A nanobody against a bacterial LysR family transcriptional regulator

The starting design was a 112-residue nanobody that lay against a largely helical surface of its target, a bacterial LysR family transcriptional regulator. Every structure and outcome here comes from a computed model of the interface, and nothing was measured at the bench. Residues are numbered sequentially along each chain, without antibody numbering conventions.

Target sequence: MARPPVTMADASQHLRPQIRILFGSATTLGPGKARVLETIAETGSISATARELGMSYRRCWMLVDSLNRCFCEPVITTATGGANGGGAALTGFGREIIRRYRDIEVKAAHSVRSDIDALCALMTAPED

Starting nanobody: EVQLVESGGGLVQAGGSLRLSCVASGITIRRSYMAWYRQPPGNERDWVATITGGLTFYADSVKGRFTVSRDNAKNTLYLQMNSLEPEDTATYYCWDGYYYIWGQGTLVTVSS

Modelled complex:
Amino acid sequence: MARPPVTMADASQHLRPQIRILFGSATTLGPGKARVLETIAETGSISATARELGMSYRRCWMLVDSLNRCFCEPVITTATGGANGGGAALTGFGREIIRRYRDIEVKAAHSVRSDIDALCALMTAPED
Amino acid sequence: EVQLVESGGGLVQAGGSLRLSCVASGITIRRSYMAWYRQPPGNERDWVATITGGLTFYADSVKGRFTVSRDNAKNTLYLQMNSLEPEDTATYYCWDGYYYIWGQGTLVTVSS
């Protein structure tokens, strides 16, 4: 018999596609950068975003700078001077970039759902 | 076991309001891309609203009238629907895009 019917394959083992979009050699837009943008929209702060995502402030700032340079308009604005290192917010353009990126992910997921399910049926549940 | 369970649908008069709930179990929705869809009678399933991180997006037909939100402590997604119109009549579905899970749907009927 192949597998016990009571595998412990919960949602944590659920397969899903992740999409990375390459622009030439320099810049990608993928799950990590999308999460940075979404977290800035939630927190209003690069410092808070860095803490939430478990990275240094410098690394988070470099990702923001990279994102702002890879599109034809800025995706994030920053304000200097304020208490605690100023604020950060997505621009209207930045909100549109996230909308488009997540829409690509949704379309991909819908189109391949049955293929992923078939692949999952061939995988073993973790035991020990 | 992963489930999304919608509730809050019903019959309401035009101009009225309803609040839909979608309770998730077996997953944490805080990090998920969550959306509401609706399927009017005899039509395809249409996108209504999305919440991902701190961002919300709405179909043009519901902007200003509908508000999507979530309560991470209750693991629940909400859709507040105000100024309802007969054209809003549909079965409303909650969807999680991270786990690719649909709810069973809740029927909203708006009478004139």

In CDR1, Arg30 formed a salt bridge with target Glu52, Arg31 made a backbone hydrogen bond to target Arg35, and Tyr33 rested on target Arg102 and Val106. In CDR2, Thr52 and the Gly54 backbone hydrogen-bonded to target Glu38, Leu55 lay among target Glu38, Ala41, Leu90, Arg95 and Ile98, and Thr56 and Phe57 met target Arg95. CDR3 reached target His14, Arg16 and the helix running from Val106 to Arg113.

Variant 1. The predicted consequence of Gly26Arg/Tyr99Lys/Tyr100Phe was roughly preserved binding. Binder position 26 stayed clear of the target, and Lys99 leaned on target His14 where tyrosine had made a backbone hydrogen bond. Phe100 still covered target Ala109, His110 and Arg113, but lacked the hydrogen bond to His110. The pose shifted and binder Arg31 gained a salt bridge to target Glu52, so gains and losses may have cancelled. The starting design remained the current lead.

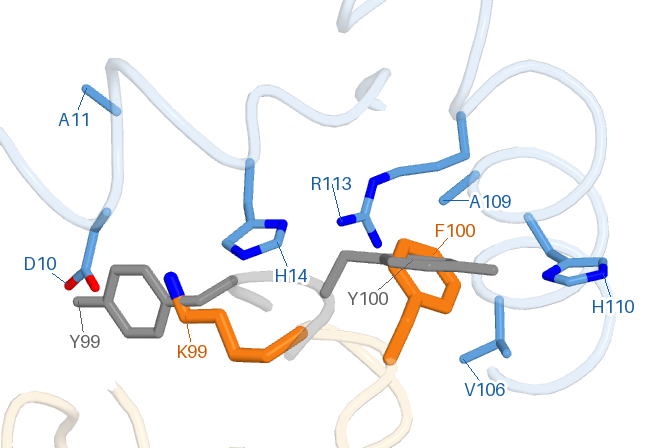
Tyr99Lys and Tyr100Phe near target His14, Ala109, His110 and Arg113, with old side chains gray, new ones orange and target residues blue. Only one of the repeated predictions is pictured each time, with dashes for its possible hydrogen bonds; the description keeps to bonds found in a majority of the models.

Variant 2. Thr52His was predicted to enhance affinity. Like threonine, the histidine hydrogen-bonded to target Glu38, but its ring also reached target Ile98 and Arg102, probably filling space that threonine left open. Hydrogen bonds appeared from binder Tyr33 to target Asp103 and from binder Tyr98 to target Glu105. The Gly54 backbone switched from target Glu38 to Glu42, and the Arg31 backbone bond was lost. This became the current lead.

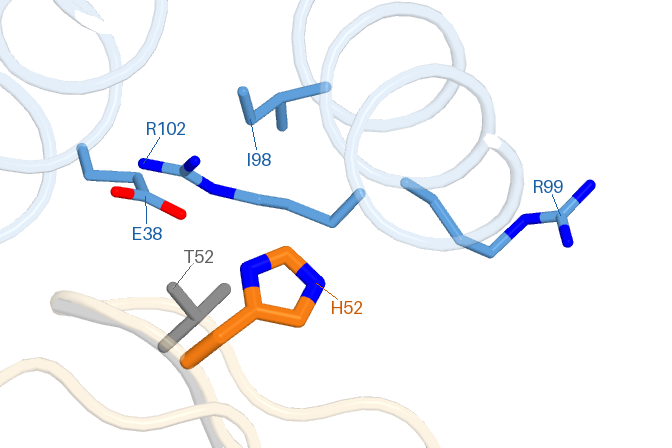
Thr52His with target Glu38, Ile98, Arg99 and Arg102.

Variant 3. Predicted affinity for Tyr98Arg fell sharply. The tyrosine had lain against target Arg16, Glu105 and Val106, hydrogen-bonding to Arg102 and Glu105. The variant could not be placed reliably, but I would infer that exchanging an aromatic ring for a positive charge suited this arginine-flanked site poorly.

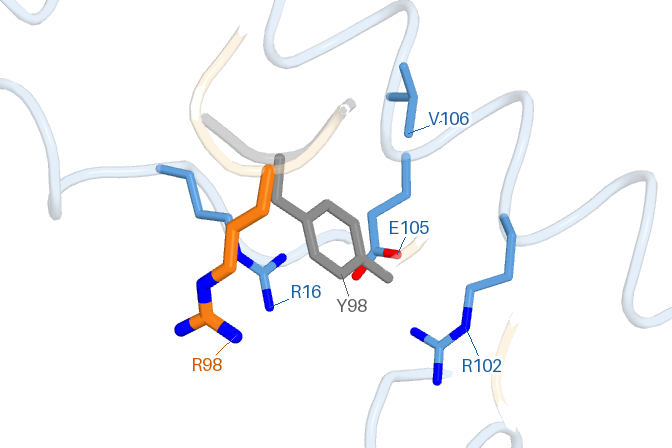
Tyr98Arg, laid onto the earlier pose, with target Arg16, Arg102, Glu105 and Val106.

Variant 4. Applied to the current lead, Gly53Lys strongly disfavored predicted binding. The glycine had only grazed target Glu38 and Glu42. Although these acids might seem to invite a lysine, no dependable binding mode emerged. The CDR2 turn may need glycine's small size or backbone freedom here.

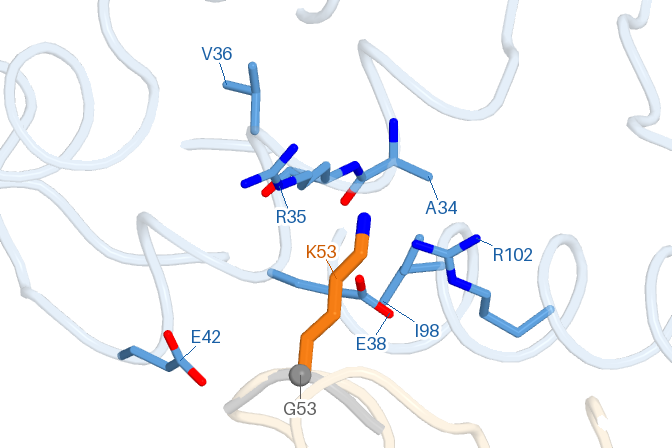
Gly53Lys, laid onto the earlier pose, with target Arg35, Glu38, Glu42 and Arg102.

Variant 5. Thr56Tyr was expected to weaken the complex greatly. Threonine had held target Arg95 through a backbone hydrogen bond, which tyrosine could in principle also make. Yet the variant found no convincing placement, and the contacts did not explain why.

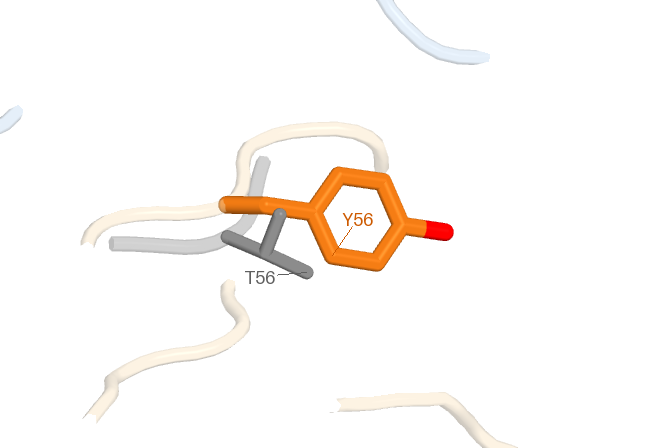
Thr56Tyr, with no target residue close enough to be drawn.

Variant 6. Leu55His was modelled as a weaker binder than the current lead. Leucine had nestled among target Ala41, Leu90, Ile98 and Arg95, whereas histidine touched only Arg95, in a different pose. A polar ring was probably a poor match for this largely nonpolar patch.

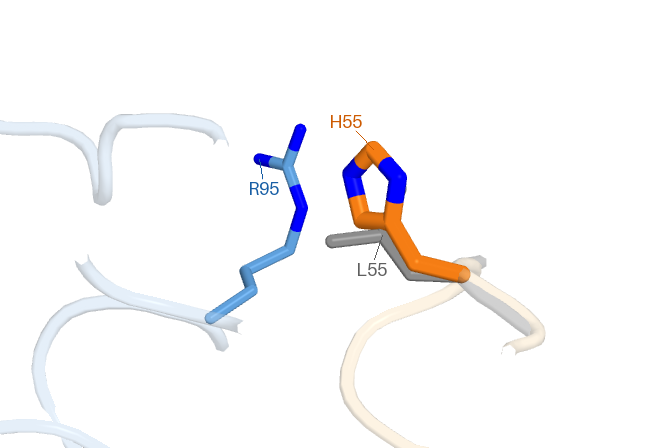
Leu55His with target Arg95, the old binder laid onto the new pose.

Variant 7. The computed consequence of Arg31Phe/Gly53Asn/Leu55Arg was greatly weakened binding, and the variant's position on the target was uncertain. Removing binder Arg31 should have eased repulsion from target Arg35. However, Asn53 replaced the glycine beside target Glu38, and Arg55 put a charge where leucine had filled the nonpolar patch. Either could have hurt, but their effects were not separable.

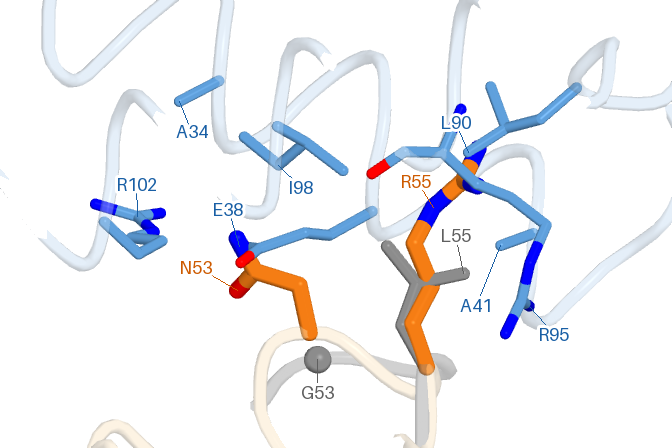
Gly53Asn and Leu55Arg, laid onto the earlier pose, with target Glu38, Ala41, Leu90, Arg95 and Ile98.

Variant 8. Gly54Ser/Thr56Trp/Phe57Trp came out as roughly affinity-preserving in the prediction. Ser54 lost glycine's backbone bond to target Glu42, while Trp56 kept the one to target Arg95, so bulk alone could not explain the Thr56Tyr result. Phe57 had rested on target Arg99, and Trp57 extended this to Ile98 and Arg95, hydrogen-bonding to the latter's backbone. That broader contact may have offset losses, including the binder's Arg30 salt bridge. The Thr52His design remained the current lead.

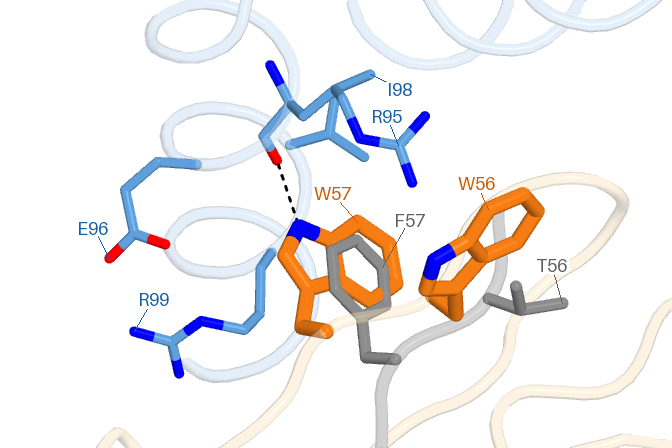
Thr56Trp and Phe57Trp with target Arg95, Glu96, Ile98 and Arg99.

Variant 9. Predicted affinity for Gly54Arg dropped steeply, and no pose could be trusted. Glycine had brought its backbone close enough to hydrogen-bond with target Glu42. That close approach probably mattered more than any attraction between arginine and the nearby glutamates.

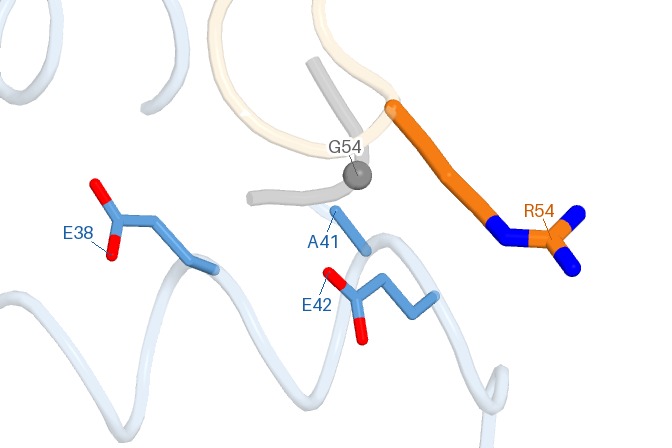
Gly54Arg with target Glu38, Ala41 and Glu42.

Variant 10. In the current lead, Gly26Leu disfavored computed binding. Glycine and leucine alike only brushed target His14, so the contacts offered no explanation.

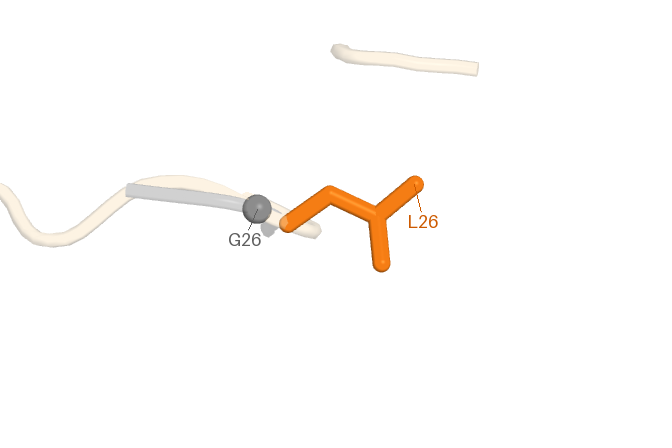
Gly26Leu, with no target residue close enough to be drawn.

Variant 11. Gly54Ile/Tyr98Leu/Tyr99Arg was expected to leave the complex far weaker, and it gave no reliable placement. It put a branched side chain beside target Glu42, removed the ring lying on target Arg16 and Val106, and replaced the tyrosine that met target Gln13 and His14. Binder positions 54 and 98 had already proved sensitive, but no single mutation could be blamed.

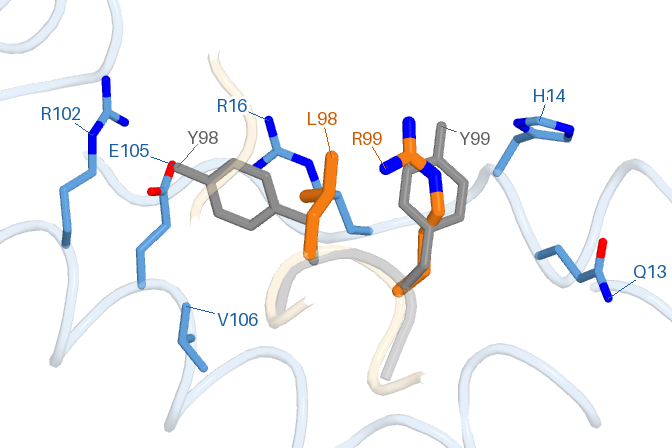
Tyr98Leu and Tyr99Arg, laid onto the earlier pose, with target Gln13, His14, Arg16, Glu105 and Val106.

Variant 12. Arg31Tyr/Tyr98Phe/Tyr100Trp was predicted to bind more strongly than the current lead. Tyr31 kept contact with target Arg35 without the like-charge repulsion, and hydrogen-bonded to target Glu52. Phe98 gave up tyrosine's hydrogen bonds but still lay against target Arg16, Arg102, Glu105 and Val106, suggesting that the ring mattered more than the hydroxyl. The larger Trp100 added target Val106 to the existing His110 contact. Although the Gly54 bond to target Glu42 disappeared, all three mutations were carried forward, with the credit undivided.

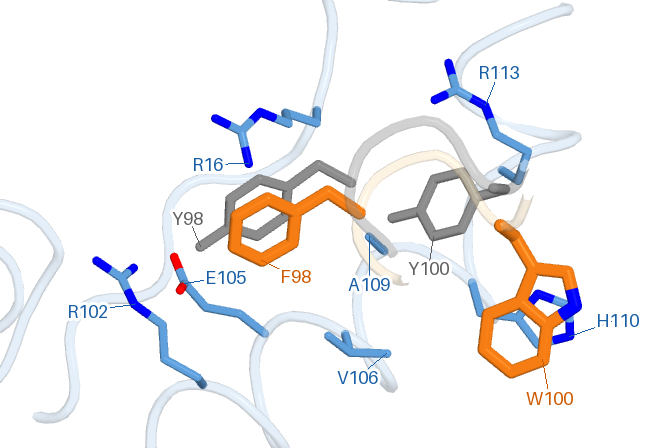
Tyr98Phe and Tyr100Trp with target Arg16, Arg102, Glu105, Val106 and His110.

Variant 13. The modelled consequence of Tyr99Gly was strengthened binding. By now the tyrosine only skimmed target Gln13, and glycine itself made just glancing contact with target His14 and Arg113. The gains lay elsewhere: binder Ile27 settled against target His14, Asp96 hydrogen-bonded to it, and Tyr31 reached target Ala11. Removing an underused ring probably let the neighboring loops move in. This became the current lead.

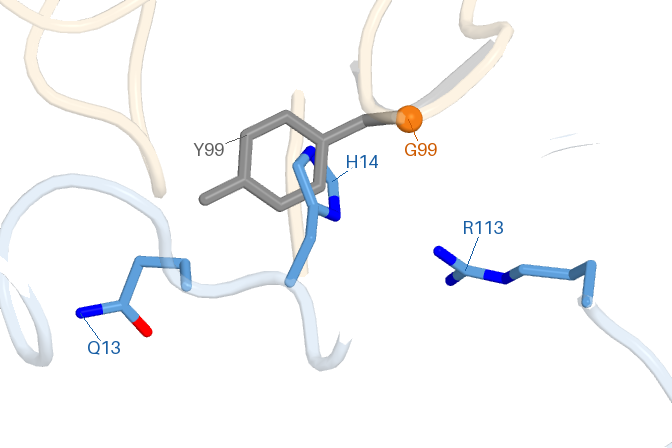
Tyr99Gly with target Gln13, His14 and Arg113.

Variant 14. Gly53Leu was predicted to lower affinity severely. Leucine pressed against target Glu38, which glycine had hardly met, but binder His52 lost target Ile98 and Tyr31 lost target Ala11. As with lysine, a side chain here seemed to unseat the binder.

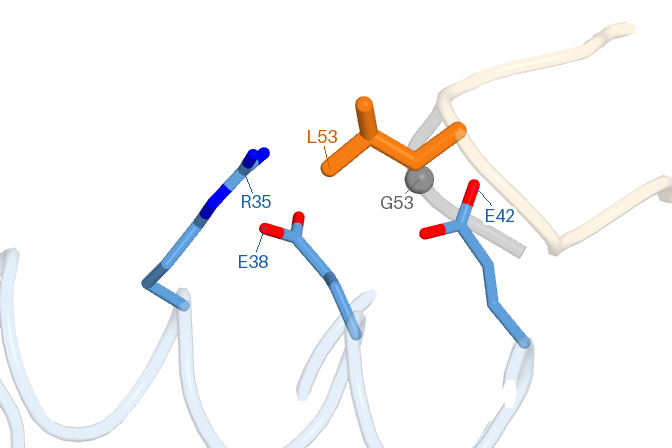
Gly53Leu with target Arg35, Glu38 and Glu42.

Variant 15. Predicted affinity for Gly54Ala went far down. In the current lead, the glycine made a backbone-to-backbone hydrogen bond with target Glu38. Alanine instead rested on target Glu42, while binder Val2 and Ile27 lost target His14 and Tyr31 lost Ala11. Even a methyl group apparently disturbed the seating, although serine had been tolerated in an earlier lead alongside two possibly compensating tryptophans.

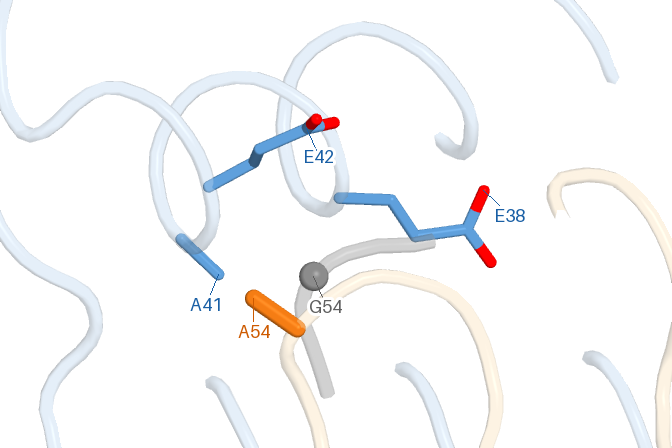
Gly54Ala with target Glu38, Ala41 and Glu42.

Variant 16. Applied to the current lead, Gly54Tyr heavily disfavored predicted binding. Like alanine, tyrosine traded the backbone bond with target Glu38 for contact with Glu42, and the same distant contacts vanished. The resemblance suggested that losing glycine mattered more than the size of its replacement.

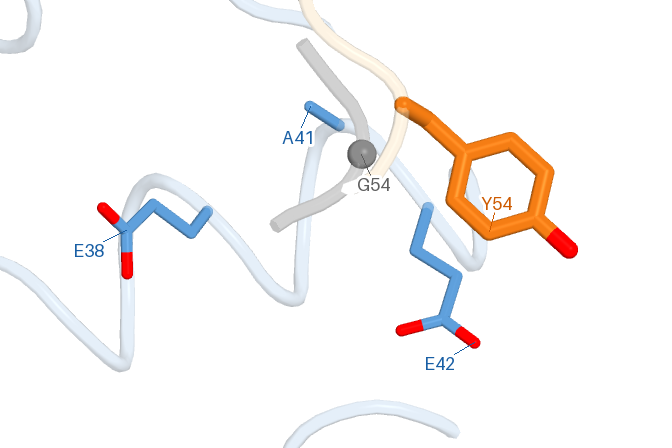
Gly54Tyr with target Glu38, Ala41 and Glu42.

The best design overall was variant 13, carrying Arg31Tyr/Thr52His/Tyr98Phe/Tyr99Gly/Tyr100Trp. It was predicted to bind far better than the start, though its interface was modelled with only moderate confidence.

Final nanobody: EVQLVESGGGLVQAGGSLRLSCVASGITIRYSYMAWYRQPPGNERDWVATIHGGLTFYADSVKGRFTVSRDNAKNTLYLQMNSLEPEDTATYYCWDGFGWIWGQGTLVTVSS

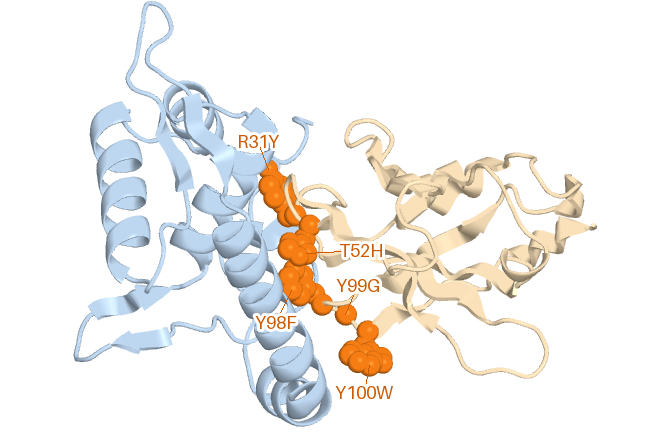
The whole final complex, with the target pale blue, the binder pale orange and side chains that differ from the start as orange spheres.

For this target, the predictions favor a closely fitted CDR2: histidine at binder position 52 to link target Glu38 with Ile98 and Arg102, glycines at 53 and 54, and nonpolar leucine at 55 against target Ala41, Leu90 and Ile98. They favor aromatic rings at binder positions 98 and 100, around target Val106, and tyrosine at 31, though these gains were seen only together. The unchanged binder Tyr33 and Trp95 also rested on Val106. Glycine is preferred at binder position 99, apparently letting neighboring residues reach target His14. The predictions argue against adding side chains at binder positions 53 and 54, even basic ones facing the glutamates, and against histidine at 55, arginine at 98, tyrosine at 56 and leucine at 26.